# Nanobody mutants against a Stress responsive A/B Barrel Domain-containing protein

The target is a Stress responsive A/B Barrel Domain-containing protein from Echinicola.

Target sequence: MKTRRSFLNRLGVIGTSLFLPLSAKAAPAKDLLIHQVYFWLKDPEKDMKSFLKGCEDLIKIDSIKKAYIGKPAATARREAVDHSFHVSLTVHFRTMEDHNIYQIHETHKKFIAKHEEKWKKVQVYDTKIE

Starting nanobody, numbered sequentially rather than by an antibody scheme: DVQLVESGGGLVQAGGSLRLSCAASGFTISKYATYWGRQAPGKGREWVSGIGGRFALTYYASSVKGRFTISRDNAKNTLYLQMNNLKPEDTALYYCATLQRDEDDEDIVYTYWGQGTQVTVSS

Predicted complex (target, then binder):
Amino acid sequence: MKTRRSFLNRLGVIGTSLFLPLSAKAAPAKDLLIHQVYFWLKDPEKDMKSFLKGCEDLIKIDSIKKAYIGKPAATARREAVDHSFHVSLTVHFRTMEDHNIYQIHETHKKFIAKHEEKWKKVQVYDTKIE
Amino acid sequence: DVQLVESGGGLVQAGGSLRLSCAASGFTISKYATYWGRQAPGKGREWVSGIGGRFALTYYASSVKGRFTISRDNAKNTLYLQMNNLKPEDTALYYCATLQRDEDDEDIVYTYWGQGTQVTVSS
Repeated sequence: MKTRRSFLNRLGVIGTSLFLPLSAKAAPAKDLLIHQVYFWLKDPEKDMKSFLKGCEDLIKIDSIKKAYIGKPAATARREAVDHSFHVSLTVHFRTMEDHNIYQIHETHKKFIAKHEEKWKKVQVYDTKIE
Repeated sequence: DVQLVESGGGLVQAGGSLRLSCAASGFTISKYATYWGRQAPGKGREWVSGIGGRFALTYYASSVKGRFTISRDNAKNTLYLQMNNLKPEDTALYYCATLQRDEDDEDIVYTYWGQGTQVTVSS
């Protein structure tokens, strides 16, 4: 039978108990934001290597929780599946504020300046995780 | 020769609005990232809002998001900043800038600045 310890840290107290879970972290008070970007390059044979290096530098921004750089996976062809992009960039942020820090970061501004001319198309999805 | 000239600054009461303009010459505003920065007395430069080149993706500092709107008119080669619900803390010299990579070495990025236009928000 599990021994219950009723205690709260920074989240209040259940009843009048002063016991808080020792291993409890604060409940997530912040939205998780997933920033997904898909790039179509004008000339992938020319620019893929330098663009991927730029993406690798971009994801070093310290307000990023987690990031992934990818290419189209060899999944089955279906009408709903778009394999035509060249590079995907998926970035997770703990908060909207961390996303704003990323957006205004010097590294992000330089990434745009260096690489935007290489893009044929860019598509962005920003998703709030509840 | 890249040149950026700001206008539209002035004195306005808190809660008011102003629209800043930045006339660009020597480059095509739709091809290069451009942005607005500001510098209040005794403070460093603060990035305010930016717009990407060809894809026109827009970005805002958290302190101005929802109150300021960046835009441009490609036919006039002009960048704009619409500033609404102005606060005394928005008082600053506002300048526009562009980042341009070197044609031969993409690791080199130049920044070009305008002279700025003063915005003063009275309480």

All structures and binding effects described here are computed, not measured.

1. Tyr59Thr, in CDR2, is a better predicted binder than the starting design and becomes the running best. Tyr59 lies against target Gln103 and His108, whereas the shorter threonine reaches only Gln103. The nanobody shifts: its Tyr35 meets target Lys109, its Leu99 meets target Lys110, and its Trp47 trades contact with target Ile104 for a hydrogen bond to target Glu106. The benefit may come from this repositioning.

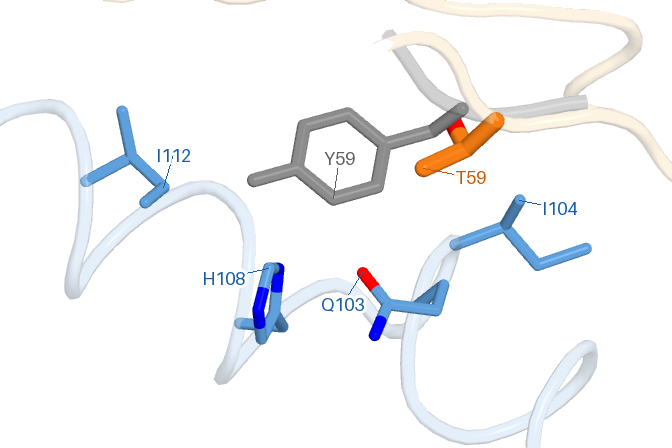
Tyr59Thr, with the old side chain in gray, the new one in orange, and target Gln103, Ile104, His108 and Ile112 in blue. The close-ups each come from a single predicted structure, whose polar contacts are dashed; the discussion ignores those that don't recur across predictions.

2. Gly53Leu+Leu99Met scores below the running best and is dropped. In CDR2, Gly53 makes a backbone hydrogen bond to target Glu116, which leucine only grazes, and neighbouring Arg54 loses its bond to the backbone of target Trp119. In CDR3, methionine keeps the contacts of Leu99 with target Lys109 and Lys110. Position 53 is thus the likelier cause, although neither mutation is tested alone.

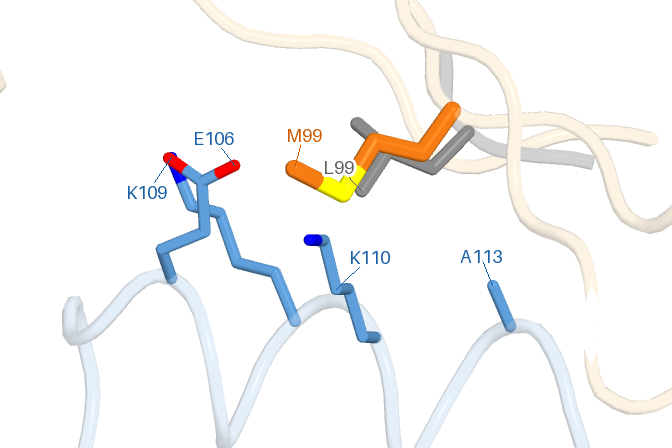
Leu99Met beside target Glu106, Lys109, Lys110 and Ala113.

3. Gly53Lys is predicted to diminish binding, so glycine stays. The lysine rests against target Glu116 without forming a salt bridge, and the backbone hydrogen bond to that residue disappears. Binder Thr59 also loses target Gln103. Glycine probably lets this loop approach the target in a way that a large side chain disturbs, even one of complementary charge.

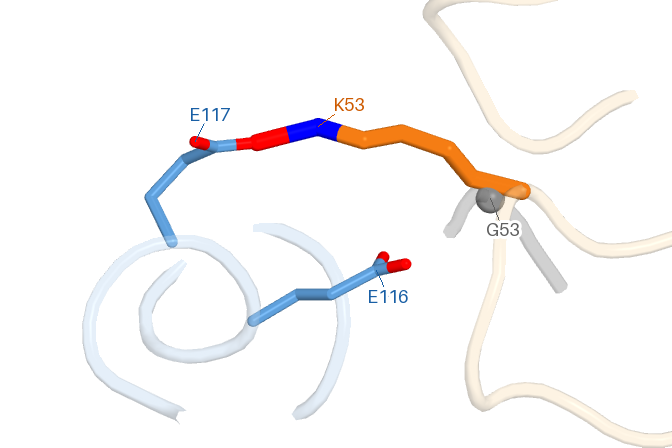
Gly53Lys with target Glu116 and Glu117.

4. With Arg54Lys+Thr59Tyr, the modelled interface deteriorates, and neither mutation is kept. Lysine retains the backbone bond to target Glu116 and still places a positive charge near target Lys42, but it lacks arginine's hydrogen bond to the backbone of target Trp119. Tyr59 regains target His108, while the contacts that binder Tyr35 and Trp47 acquired in mutant 1 are undone. Either mutation could contribute.

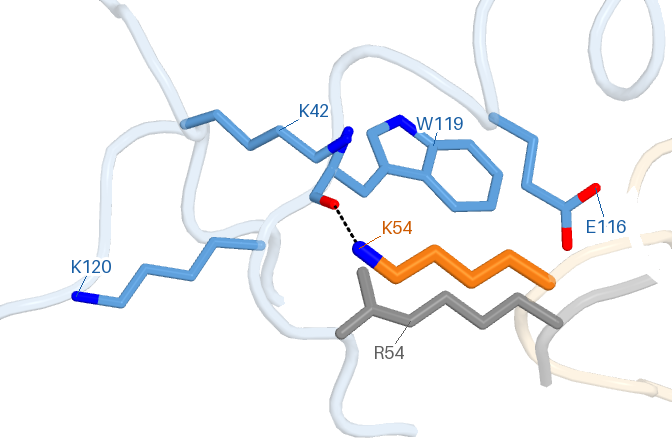
Arg54Lys among target Lys42, Glu116, Trp119 and Lys120.

5. Lys31Tyr+Arg101Leu is a far poorer predicted binder and is discarded. In the running best, CDR1 Lys31 only brushes target Glu116, while CDR3 Arg101 lies along target Lys114 and forms a salt bridge with target Glu117. Leucine cannot supply that charge pair. However, the mutant cannot be placed reliably on the target, so its contacts are unknown and the damage cannot be assigned to one position.

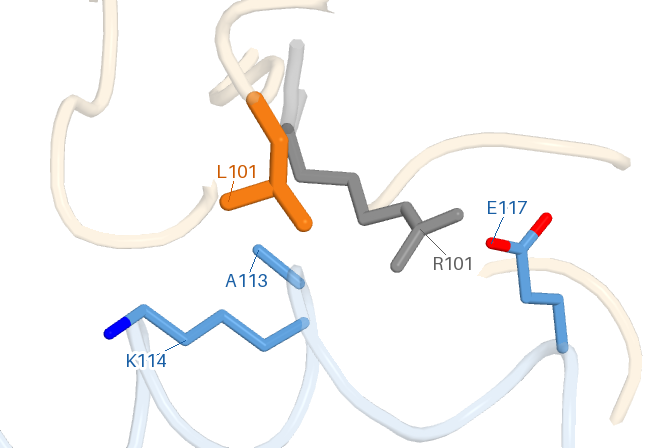
Arg101Leu near target Ala113, Lys114 and Glu117.

6. Ala33Leu+Thr34Ser, both in CDR1, is expected to hurt binding and is not carried forward. Leucine packs against target Ile112, which alanine scarcely reaches, and position 34 has no lasting target contact in either form. Binder Leu99 and Arg101 pick up contacts, while binder Trp47 exchanges its hydrogen bond to target Glu106 for packing against Ile104. These changes do not clearly explain the decline.

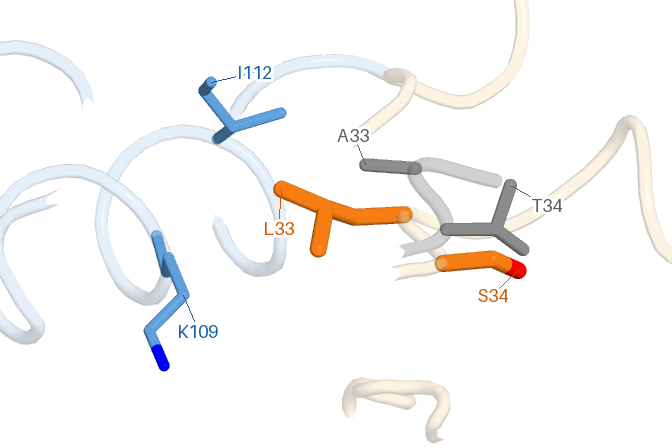
Ala33Leu+Thr34Ser with target Lys109 and Ile112.

7. Phe55Val scores far below the running best, and phenylalanine is retained. This CDR2 ring spreads across target Glu116, Trp119, Lys121 and Val122. With valine, no dependable binding arrangement emerges. Because the mutation is made alone, it shows how much the predicted complex relies on Phe55, probably because a small branched side chain cannot cover the same surface despite being hydrophobic.

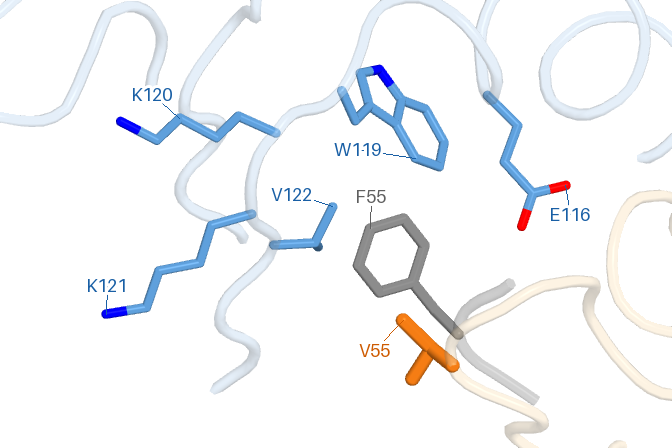
Phe55Val laid onto the earlier design's pose, with target Glu116, Trp119, Lys120, Lys121 and Val122.

8. Gly52Ser+Arg101Pro is predicted to boost binding, and both mutations enter the running best. Gly52 in CDR2 hardly engages target Glu116, whereas serine hydrogen-bonds to it. Proline gives up the salt bridge to target Glu117 and sits against target Ala113, while binder Asp107 forms a salt bridge with target Lys114. The serine bond and the replacement charge pair plausibly outweigh the losses, and Arg101 is evidently dispensable in this setting.

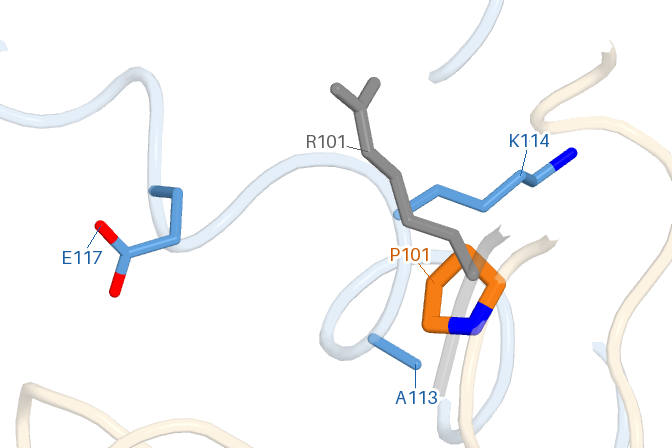
Arg101Pro beside target Ala113, Lys114 and Glu117.

9. With Pro101Arg+Thr111Met, the modelled interface improves, giving a new running best that still carries Ser52. The restored arginine recovers target Lys114 and the salt bridge to Glu117, although it lies near the like charge of target Lys118. Binder Asp107 loses its salt bridge, and framework Ser62 gains hydrogen bonds to target Glu97 and Asn100. CDR3 position 111 makes no persistent target contact before or after. Arginine offers the more direct explanation, but an indirect effect of methionine remains possible.

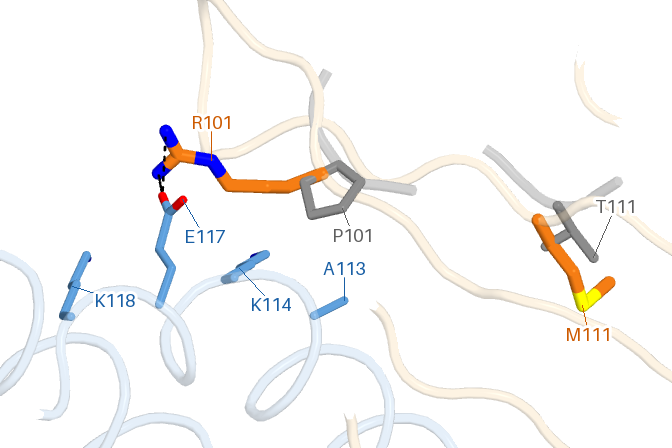
Pro101Arg+Thr111Met with target Ala113, Lys114, Glu117 and Lys118.

10. Leu57Phe+Thr59Tyr scores above the running best and replaces it. Leu57 in CDR2 only skims target Trp119, while the larger phenylalanine settles against target Val122. Tyr59 again adds target His108 to its contact with Gln103, and binder Ser62 loses its bond to target Glu97. Since threonine outperforms tyrosine in mutant 1, Phe57 may supply the gain or change what suits position 59, but the two effects are not separated.

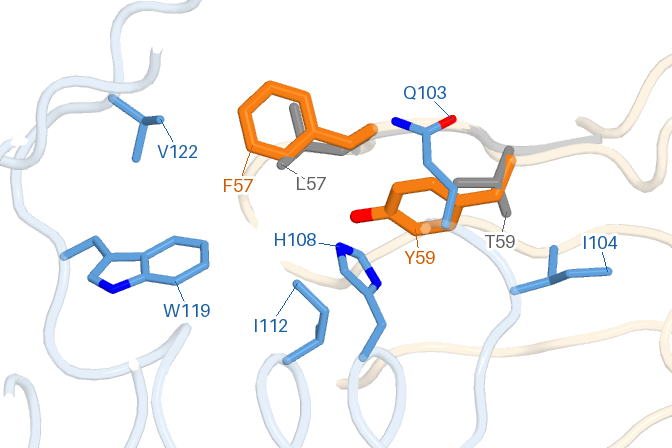
Leu57Phe+Thr59Tyr among target Gln103, Ile104, His108, Ile112, Trp119 and Val122.

11. Tyr35Asn+Gln100Tyr is expected to hurt binding severely and is set aside. Tyr35 in CDR1 rests against target Lys109, a contact that asparagine does not maintain. In CDR3, Gln100 has marginal contact with target Ala113, and tyrosine finds no steady partner. The nanobody moves and gains some packing elsewhere, but its Phe57 leaves target Val122 and its Tyr59 leaves target Gln103. Losing the ring against the lysine's hydrocarbon stem may help unseat it.

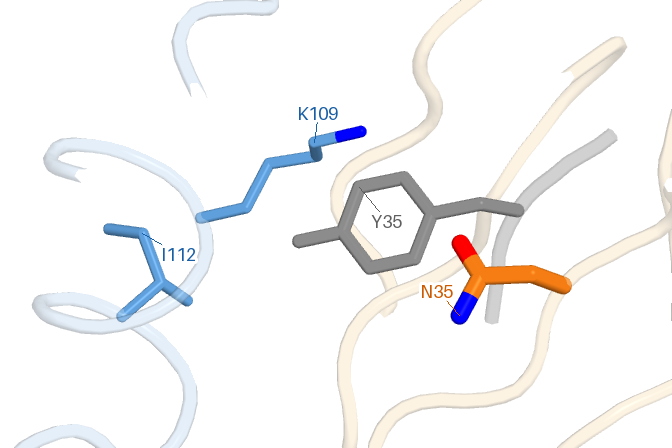
Tyr35Asn near target Lys109 and Ile112.

12. Ser52Asn+Gly53Asn is a much poorer predicted binder, leaving the running best unchanged. Asn52 loses serine's hydrogen bond to target Glu116 and only grazes target Ile112. Asn53 does bond to Glu116, replacing glycine's backbone interaction, but the binder shifts, separating its Phe55 from Glu116 and its Phe57 from target Val122. The loop seems to have too little room here for the larger pair.

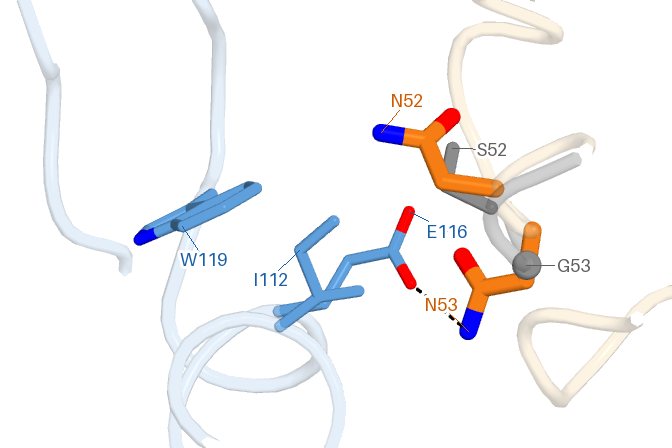
Ser52Asn+Gly53Asn with target Ile112, Glu116 and Trp119.

13. Phe55His+Tyr59Ser is predicted to diminish binding sharply and is not kept. Beforehand, Phe55 covers target Glu116, Trp119, Lys121 and Val122, and Tyr59 touches target Gln103 and His108. The mutant's placement is too uncertain to describe new contacts. Given that threonine is tolerated at 59 and valine is not at 55, the smaller, more polar histidine ring is the main suspect.

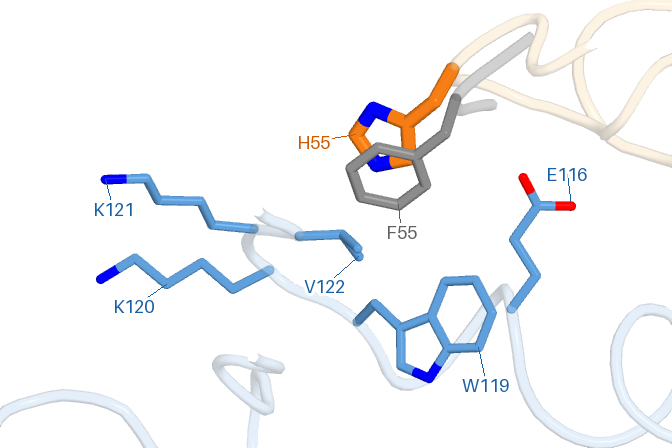
Phe55His laid onto the earlier design's pose, beside target Glu116, Trp119, Lys120, Lys121 and Val122.

14. Ile29Leu scores about level with the running best, which keeps isoleucine. Neither side chain at this CDR1 position is in sustained contact with the target. Exchanging similar hydrophobic residues away from the interface would be expected to matter little.

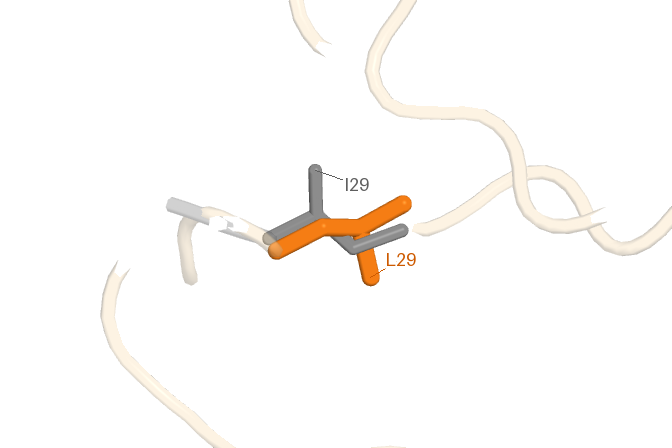
Ile29Leu, with no target residue close enough to be drawn.

15. With Ser52Trp+Glu106Asp, the modelled interface deteriorates greatly, and both mutations are dropped. Tryptophan contacts target His108, Ile112 and Trp119 but forfeits the hydrogen bond to Glu116. The binder's Glu106, in CDR3, hydrogen-bonds to target Ser50 and forms a salt bridge with target Lys118; the shorter aspartate does neither. The nanobody also shifts, and framework Lys65 loses a bond to target Asn100. Excess bulk at 52 and insufficient reach at 106 may both contribute.

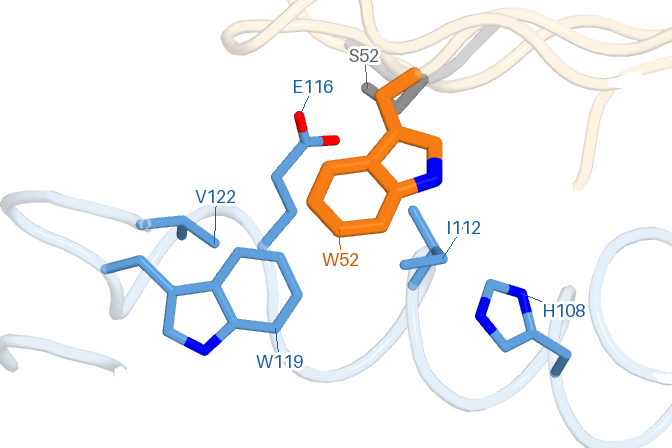
Ser52Trp among target His108, Ile112, Glu116, Trp119 and Val122.

16. Phe55Glu+Glu106Tyr scores far below the running best and is discarded. No trustworthy model of this complex results, so only the old contacts offer guidance. Glutamate at 55 replaces aromatic packing with a negative charge that would lie near target Glu116, while tyrosine at binder position 106 cannot form the salt bridge to target Lys118. Either change could be costly.

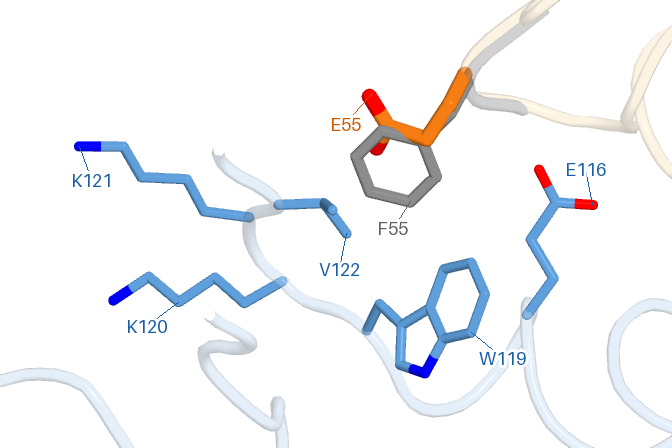
Phe55Glu laid onto the earlier design's pose, near target Glu116, Trp119, Lys120, Lys121 and Val122.

The best design overall is mutant 10, a far better predicted binder than the starting nanobody. It differs from the start by Gly52Ser+Leu57Phe+Thr111Met, with positions 59 and 101 back at their original residues.

Final sequence: DVQLVESGGGLVQAGGSLRLSCAASGFTISKYATYWGRQAPGKGREWVSGISGRFAFTYYASSVKGRFTISRDNAKNTLYLQMNNLKPEDTALYYCATLQRDEDDEDIVYMYWGQGTQVTVSS

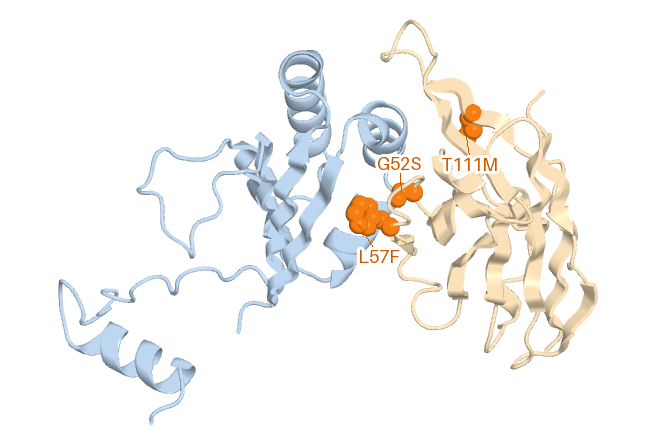
The whole final complex, with the target in pale blue, the binder in pale orange, and the side chains that differ from the start as orange spheres.

Against this target, the predictions favor a CDR2 that fits closely around target Glu116 and the stretch from Trp119 to Val122. Single mutations give the firmest support to glycine at binder position 53 and phenylalanine at 55. Paired mutations suggest a small hydrogen-bonding serine at 52, arginine at 54 to reach the target backbone, and an aromatic ring at 57. Position 59 can carry threonine or tyrosine, with a preference that may depend on its neighbours.

Along the target's helical surface, the favored design lays Tyr35, Trp47 and Leu99 against target Lys109, and Val109 against target Lys114. Its CDR3 pairs charges, Arg101 with target Glu117 and Glu106 with target Lys118, although proline at 101 is tolerated alongside Ser52.

The predictions disfavor large side chains at binder position 53 and smaller or polar replacements for Phe55. With less certainty, since the mutations come in pairs, they also argue against going larger than serine at 52, removing the ring at 35, or shortening or neutralizing binder Glu106. Extra packing is not expected to be enough on its own, particularly when it costs the hydrogen bonds around target Glu116.